Client: The target is an NAD-dependent epimerase/dehydratase family protein from Lactobacillus paragasseri: MRVLVIGGAGYIGSHAVRKLIEKGNDVVVLDSLYTGHRKAVDKKAKFYQGDIEDTNLVSKILRDENIDAVMHFAAY

The starting nanobody, numbered sequentially, is: QVQLQESGGGLVQPGGSLRLSCAASGSFFRLTSMGWYRQDPGKGRELVALIIGDDRTFYAGSVKGRFTISRDNAKNTVYLEMSSLKPEDTAVYYCNANVLSRDFDVLTFWGQGTQVTVSS

The predicted pose of the binder on its target:
Amino acid sequence: MRVLVIGGAGYIGSHAVRKLIEKGNDVVVLDSLYTGHRKAVDKKAKFYQGDIEDTNLVSKILRDENIDAVMHFAAY
Amino acid sequence: QVQLQESGGGLVQPGGSLRLSCAASGSFFRLTSMGWYRQDPGKGRELVALIIGDDRTFYAGSVKGRFTISRDNAKNTVYLEMSSLKPEDTAVYYCNANVLSRDFDVLTFWGQGTQVTVSS
Repeated sequence: MRVLVIGGAGYIGSHAVRKLIEKGNDVVVLDSLYTGHRKAVDKKAKFYQGDIEDTNLVSKILRDENIDAVMHFAAY
Repeated sequence: QVQLQESGGGLVQPGGSLRLSCAASGSFFRLTSMGWYRQDPGKGRELVALIIGDDRTFYAGSVKGRFTISRDNAKNTVYLEMSSLKPEDTAVYYCNANVLSRDFDVLTFWGQGTQVTVSS
């Protein structure tokens, strides 16, 4: 599956990203990097820097990456 | 384990309206998102609408302004209100839920699908 992980550079989200990749999924990450760290994101994940409140960006990612499932791990 | 029960599909004329419901039941550690996908025969599944933990909503461009996703947290139920329906909205509509297990596994659940047919 192609999975979008919003907040995927944070503590819980980056662990979820690694688990999804280990299970054979294609992972896309959206994170503002306000509290998360880019280095925490598995190198196999495609990364977008941005805020969940940017609804145009999120909708574009959902379309362009053919996302099958979404996970959201709030930092705030 | 999460089970999703969809309802509300059917046959409607162009310009009409339908309301889909998806009730979630079972046990889970953390529900992260729910949404609606649709699929034409022989094609891939397309995201229609998404609602996430803080009730933010996102829509496919083709349905924005016509469809509304909402959630009743007391009933663990998600709704898709479809208006101004077009023949191209004809598809099987699937409810989707994503959860986090206590072992940090990400689990994805799907409903059985409900047929929506928009026919002139």

Consultant: All structures and binding outcomes here are computed predictions, not measurements.

Client: Suppose the first trial introduces Thr32Tyr + Phe58His + Asn98Val + Thr108Asp. On the target, these positions respectively touch Met71, the Thr55–Leu62 helix, the Ala69–Met71 strand and Met1. What happens to binding?

Consultant: Predicted binding falls sharply. No reliable complex emerges, so the contacts cannot say which swap is responsible.

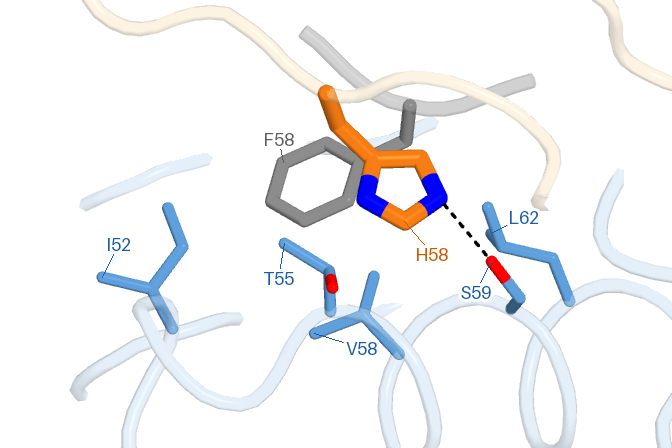
Phe58His near target Thr55, Val58 and Leu62, with the old side chain gray, the new orange and target residues blue. These views use one predicted model apiece and draw its polar contacts as dashes; the text follows the consensus of the predictions, so the two can differ.

Client: Does Asn98Tyr + Thr108Trp in CDR3 cost us anything? Asn98 hydrogen-bonds to the target's Val70 backbone, and Thr108 touches its Met1.

Consultant: No, predicted binding holds, and the start remains our baseline. Tyr98 bonds to the target's His72 backbone instead, and Trp108 spreads over its Met1, Val3, Ala69 and Met71. There seems to be room for bulk here, but no net reward.

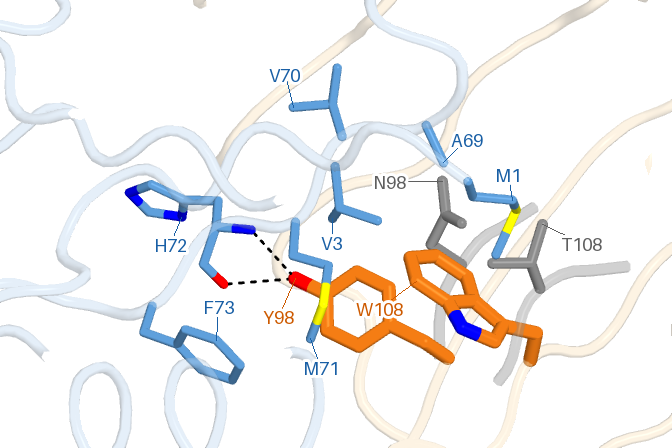
Asn98Tyr + Thr108Trp beside target Met1, Val3 and Ala69–Phe73.

Client: Is Ser33His + Phe58Trp + Leu100Phe + Phe104Ile an improvement or a regression? The old residues meet, in order, the target's Val70 backbone, Thr55–Leu62 helix, Phe73, and Ile12 and His15.

Consultant: A predicted regression. The nanobody has no dependable placement, leaving the cause open.

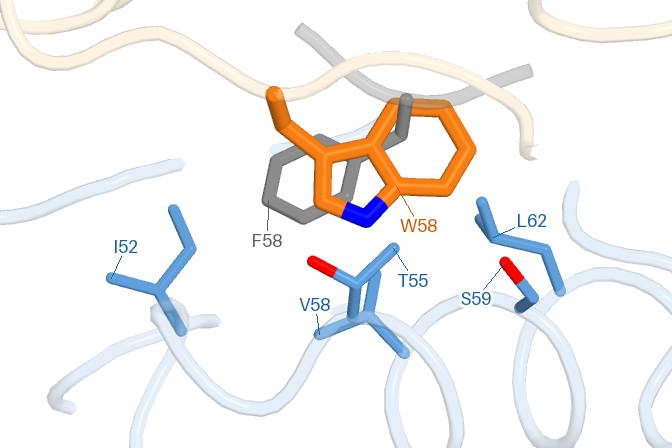
Phe58Trp near target Thr55, Val58 and Leu62.

Client: What happens with Phe29Asp + Arg56Phe + Asp103Glu + Thr108Asn? Phe29 has no stable contact, CDR2's Arg56 touches target Ile52 and salt-bridges its Glu53, Asp103 grazes target Lys19, and Thr108 touches target Met1.

Consultant: Predicted binding increases, making this the baseline. Phe56 lies against target Ile52, Glu53 and His72, Glu103's backbone bonds to target Lys23, and Asn108 bonds to the target's Asp68 backbone, which framework Tyr37 releases. A ring may suit that partly hydrophobic patch better than a charge, though no swap is isolated.

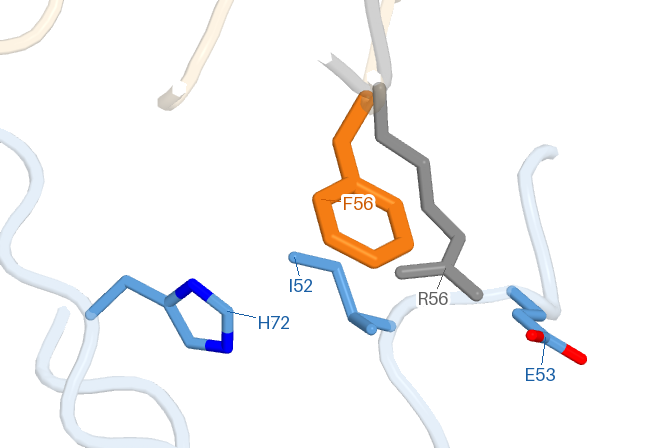
Arg56Phe beside target Ile52, Glu53 and His72.

Client: Does Thr57Asp + Phe104Leu cost anything? Thr57 brushes target Thr55, while CDR3's Phe104 rests on target His15, Ala16 and Lys19.

Consultant: Yes, predicted binding weakens, and no trustworthy complex results. Leucine may cover that helix less well, but the added charge could also matter.

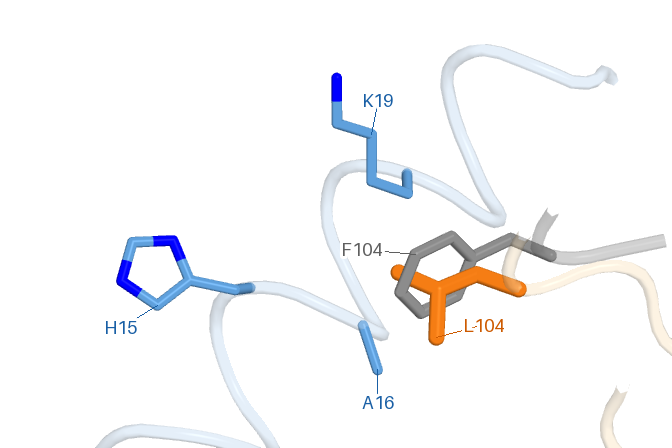
Phe104Leu near target His15, Ala16 and Lys19.

Client: Is Phe56Arg + Glu103Gly + Asn108Thr better or worse than the baseline? It replaces the ring against target Ile52 and His72, and the residues bonding to target Lys23 and Asp68.

Consultant: Worse, as modelled. Arg56 recovers the salt bridge to target Glu53 but misses His72, and both hydrogen bonds disappear. The bridge apparently cannot make up for those losses.

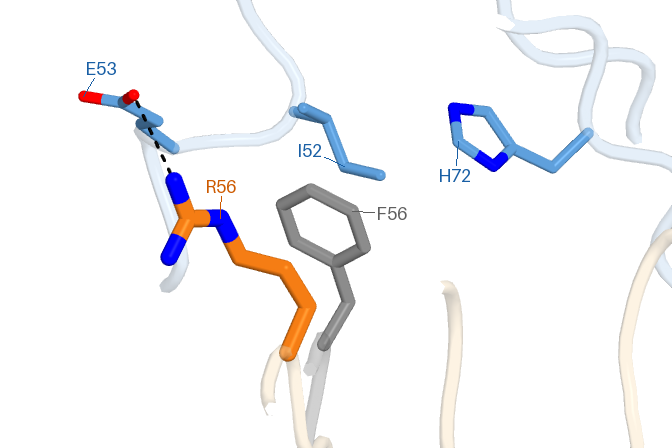
Phe56Arg beside target Ile52, Glu53 and His72.

Client: Suppose we introduce Ser33Ala + Asp54Glu. Ser33 in CDR1 bonds to the target's Val70 backbone, and Asp54 in CDR2 has no lasting contact. What happens?

Consultant: Predicted binding rises, and both swaps join the baseline. Ala33 only grazes target Val70, and Glu54 finds no steady partner. The contacts don't explain the gain, but serine's hydrogen bond appears dispensable.

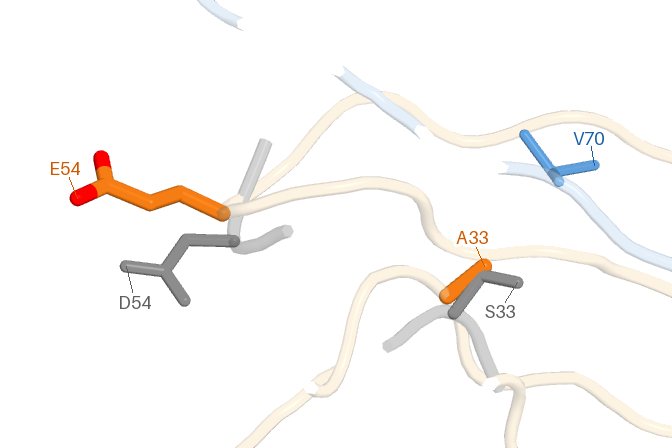
Ser33Ala + Asp54Glu shown with target Val70.

Client: Does Arg30Trp + Leu31Ile + Ser101Thr cost us binding? Arg30 in CDR1 skims target His72 and Phe73, and the others make no consistent contact.

Consultant: No, it brings a large predicted gain and becomes the baseline. Trp30 settles against target Phe73, although binder Ile52 loses target Ile52 and His72. Ile31 and Thr101 remain unengaged, so aromatic packing is the likeliest explanation, but they could help by shaping their loops.

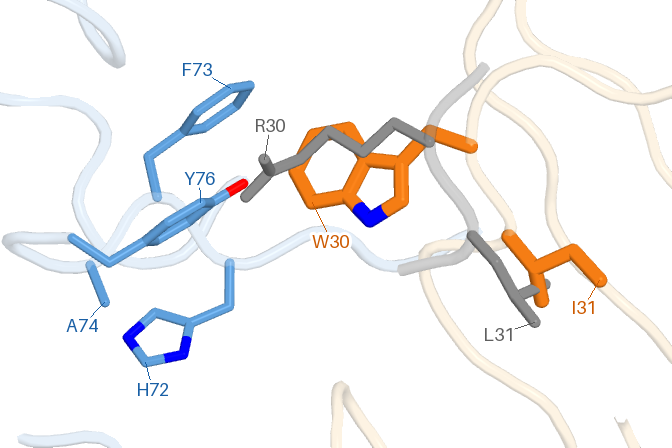
Arg30Trp + Leu31Ile near target His72, Phe73 and Tyr76.

Client: Is Ile52Leu + Phe56Trp + Phe58Tyr an improvement or a regression? These CDR2 residues respectively touch the target's Val70, its Ile52 and His72, and its Thr55, Val58 and Leu62.

Consultant: A predicted regression. Leu52 adds target His72, while Trp56 trades it for target Val58. Tyr58 hydrogen-bonds to target Ser59 but leaves Thr55 and Val58. The larger rings may disturb a fit that one new bond cannot repair.

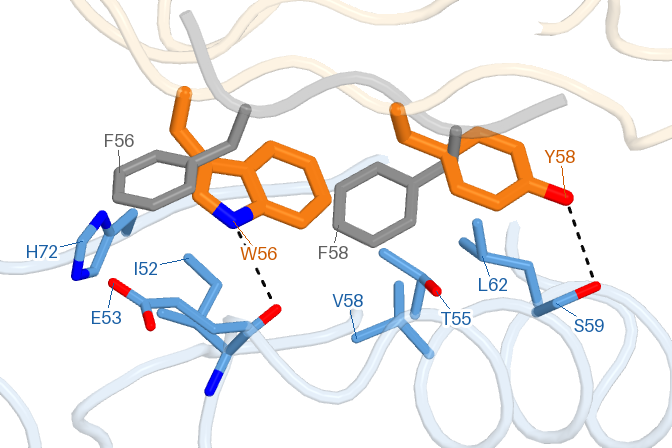
Phe56Trp + Phe58Tyr near target Ile52, Val58, Ser59 and His72.

Client: What happens with Thr32Ser + Asp55Ser + Glu103Gly + Asn108Asp? Thr32 bonds to the target's Val70 backbone and touches its Met71, Asp55 has no steady partner, and Glu103 and Asn108 bond to target Lys23 and Asp68.

Consultant: Predicted binding drops steeply. Ser32 adds a bond to the target's His72 backbone and Gly103 keeps the Lys23 bond, but Asp108 loses target Asp68. Aspartate lacks asparagine's hydrogen-bond donor and may be repelled by that acidic neighbor.

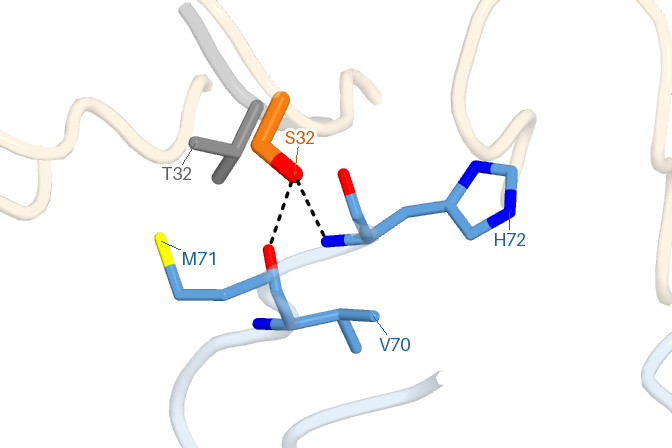
Thr32Ser beside target Val70, Met71 and His72.

Client: Is there a cost to Leu100Tyr + Phe104Leu? Leu100 touches target Met71, and Phe104 covers target His15, Ala16 and Lys19.

Consultant: Yes, a large predicted loss. Leu104 keeps the same neighbors, and Tyr100 reaches target Phe73, but Trp30 loses that ring. The bonds from Thr32 to target Val70 and Glu103 to target Lys23 also go. Tyrosine may be displacing Trp30, though leucine could share the blame.

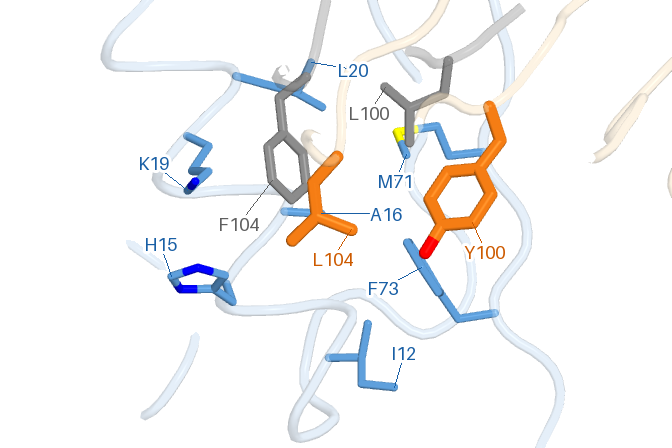
Leu100Tyr + Phe104Leu near target His15, Lys19, Met71 and Phe73.

Client: Is Trp30Arg + Glu103Gly + Asn108Asp a step forward or back? The current residues engage target Phe73, Lys23 and Asp68, respectively.

Consultant: A predicted step back. Arg30 bonds to the target's His72 backbone instead of covering Phe73, Gly103 retains its backbone bond, and Asp108 merely brushes target Met1. That suggests positions 30 and 108 matter more than 103.

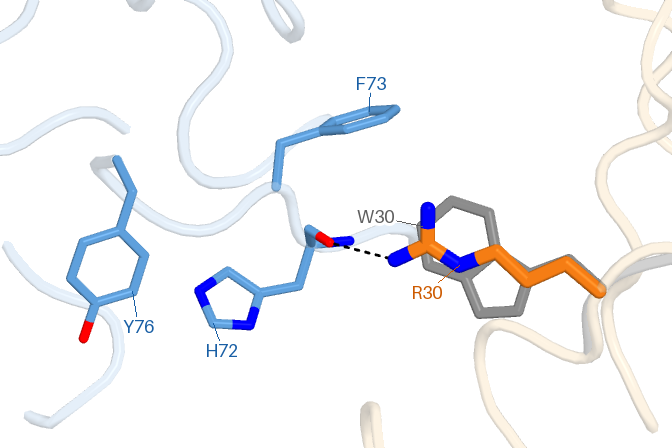
Trp30Arg near target His72, Phe73 and Tyr76.

Client: Suppose we introduce Trp30Tyr + Ala33Gly + Phe56Leu + Asn108His. On the target, these positions meet Phe73, Val70 faintly, Ile52 and His72, and Met1 and Asp68. How does binding respond?

Consultant: It is predicted to fall heavily. Without a credible binding arrangement, the contacts offer no explanation.

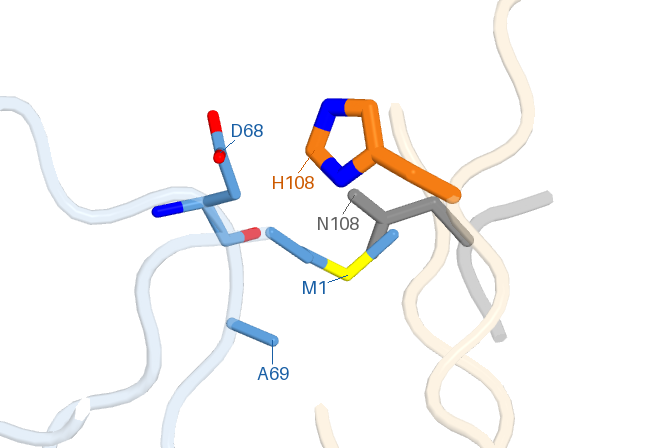
Asn108His near target Met1, Asp68 and Ala69.

Client: Does Phe56Ile + Asn108His alone cost anything? Phe56 spans target Ile52 and His72, and Asn108 touches target Met1 and bonds to its Asp68 backbone.

Consultant: Yes, predicted binding is much weaker. His108 preserves both interactions, while Ile56 keeps only target Ile52. Losing the ring's reach to His72 is a plausible cause, although histidine may also fit poorly.

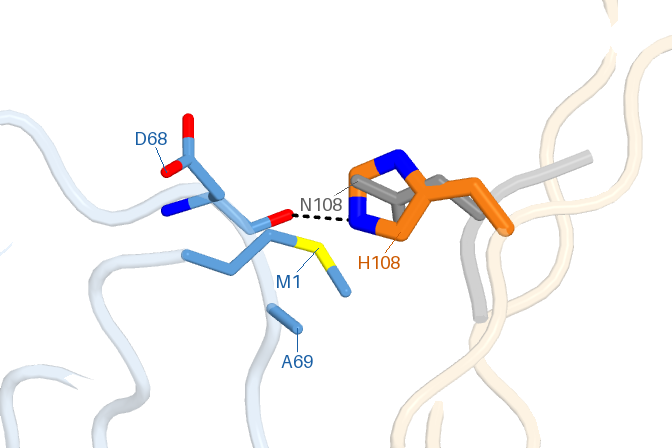
Asn108His beside target Met1, Asp68 and Ala69.

Client: Is Trp30Arg + Ile31Leu + Phe56Arg + Asn108Asp an improvement or a regression? Ile31 has no regular partner, and the others hold target Phe73, Ile52 and His72, and Met1 and Asp68.

Consultant: A large predicted regression. Arg56 salt-bridges target Glu53, but Arg30 hardly reaches target Phe73, and Asp108 lacks the Asp68 bond. Charges again seem poor substitutes for the two rings and the amide.

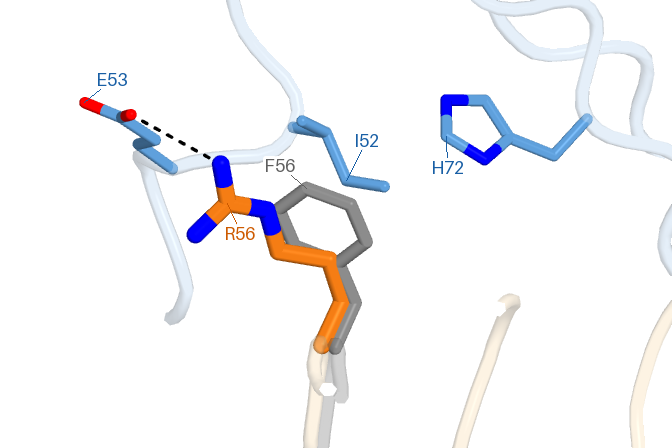
Phe56Arg near target Ile52, Glu53 and His72.

Client: What happens with Thr32Ser + Phe58Tyr + Phe104Ile + Val106Leu? Thr32 meets target Val70 and Met71, each phenylalanine covers its target helix, and Val106 touches target Met1, Val3 and Met71.

Consultant: Predicted binding decreases greatly. Tyr58 bonds to the target's Ile52 backbone and Leu106 adds target Ala69, but Ser32, Ile104 and Trp30 lose target Met71, His15 and Phe73, respectively. Lost packing may outweigh the additions.

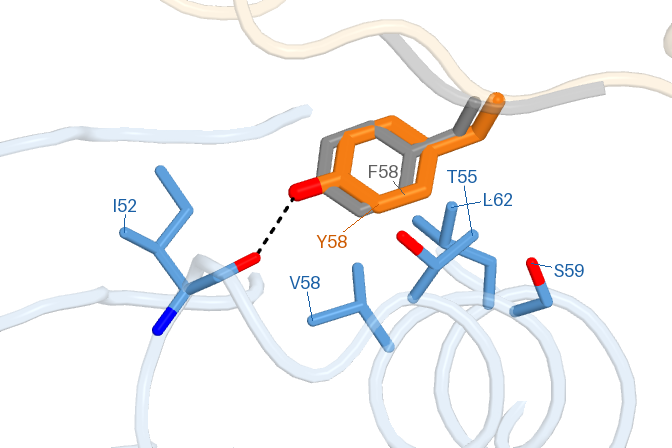
Phe58Tyr near target Ile52, Thr55, Val58 and Leu62.

Client: Does Trp30Phe + Thr32Ser + Leu100Met cost us anything? Trp30 rests on target Phe73, and the other two touch target Met71.

Consultant: Yes, predicted binding declines. Ser32 adds a bond to the target's His72 backbone and Met100 reaches its Phe73, but Phe30 holds no stable contact. The smaller ring may lack tryptophan's reach.

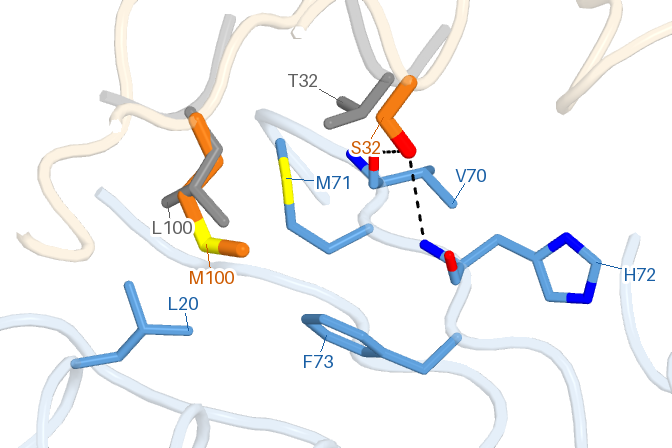
Thr32Ser + Leu100Met beside target Leu20 and Val70–Phe73.

Client: Which design comes out best?

Consultant: The one carrying Phe29Asp + Arg30Trp + Leu31Ile + Ser33Ala + Asp54Glu + Arg56Phe + Ser101Thr + Asp103Glu + Thr108Asn. It has a confidently modelled interface and is predicted to bind far better than the start: QVQLQESGGGLVQPGGSLRLSCAASGSFDWITAMGWYRQDPGKGRELVALIIGEDFTFYAGSVKGRFTISRDNAKNTVYLEMSSLKPEDTAVYYCNANVLTREFDVLNFWGQGTQVTVSS

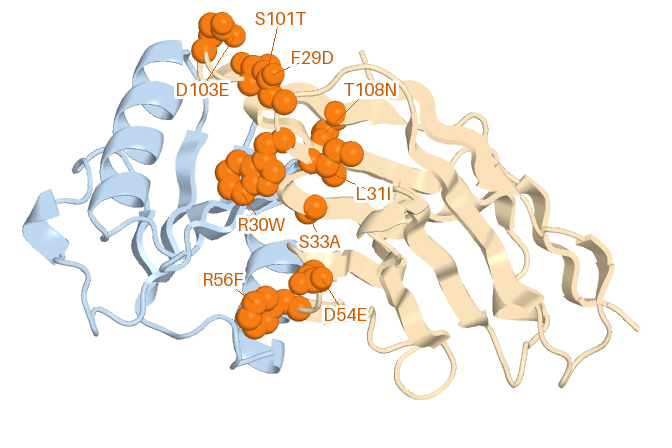
The final complex, with the target pale blue, the binder pale orange and side chains that differ from the start as orange spheres.

Client: What does this target want from a binder?

Consultant: The predictions favor four aromatic side chains: Trp30 on target Phe73, Phe56 on target Ile52 and His72, Phe58 on the target's Thr55–Leu62 helix, and Phe104 on its His15–Lys19 helix. Between them, aliphatic Leu100 and Val106 cover target Met71.

They also favor neutral polar residues along the target's backbone, with Thr32 and Asn98 bonding to its Val70 and Asn108 to its Asp68. Target Lys23 takes a salt bridge from Asp105 and a bond from the backbone of Glu103. Alanine suffices at binder position 33.

The predictions argue against arginine at binder positions 30 or 56, aliphatic replacements at 56 or 104, other rings at 58, serine at 32, and aspartate or histidine at 108. Every swap comes in a group, so these preferences are inferences, but extra contacts repeatedly fail to compensate for disturbing the existing ones.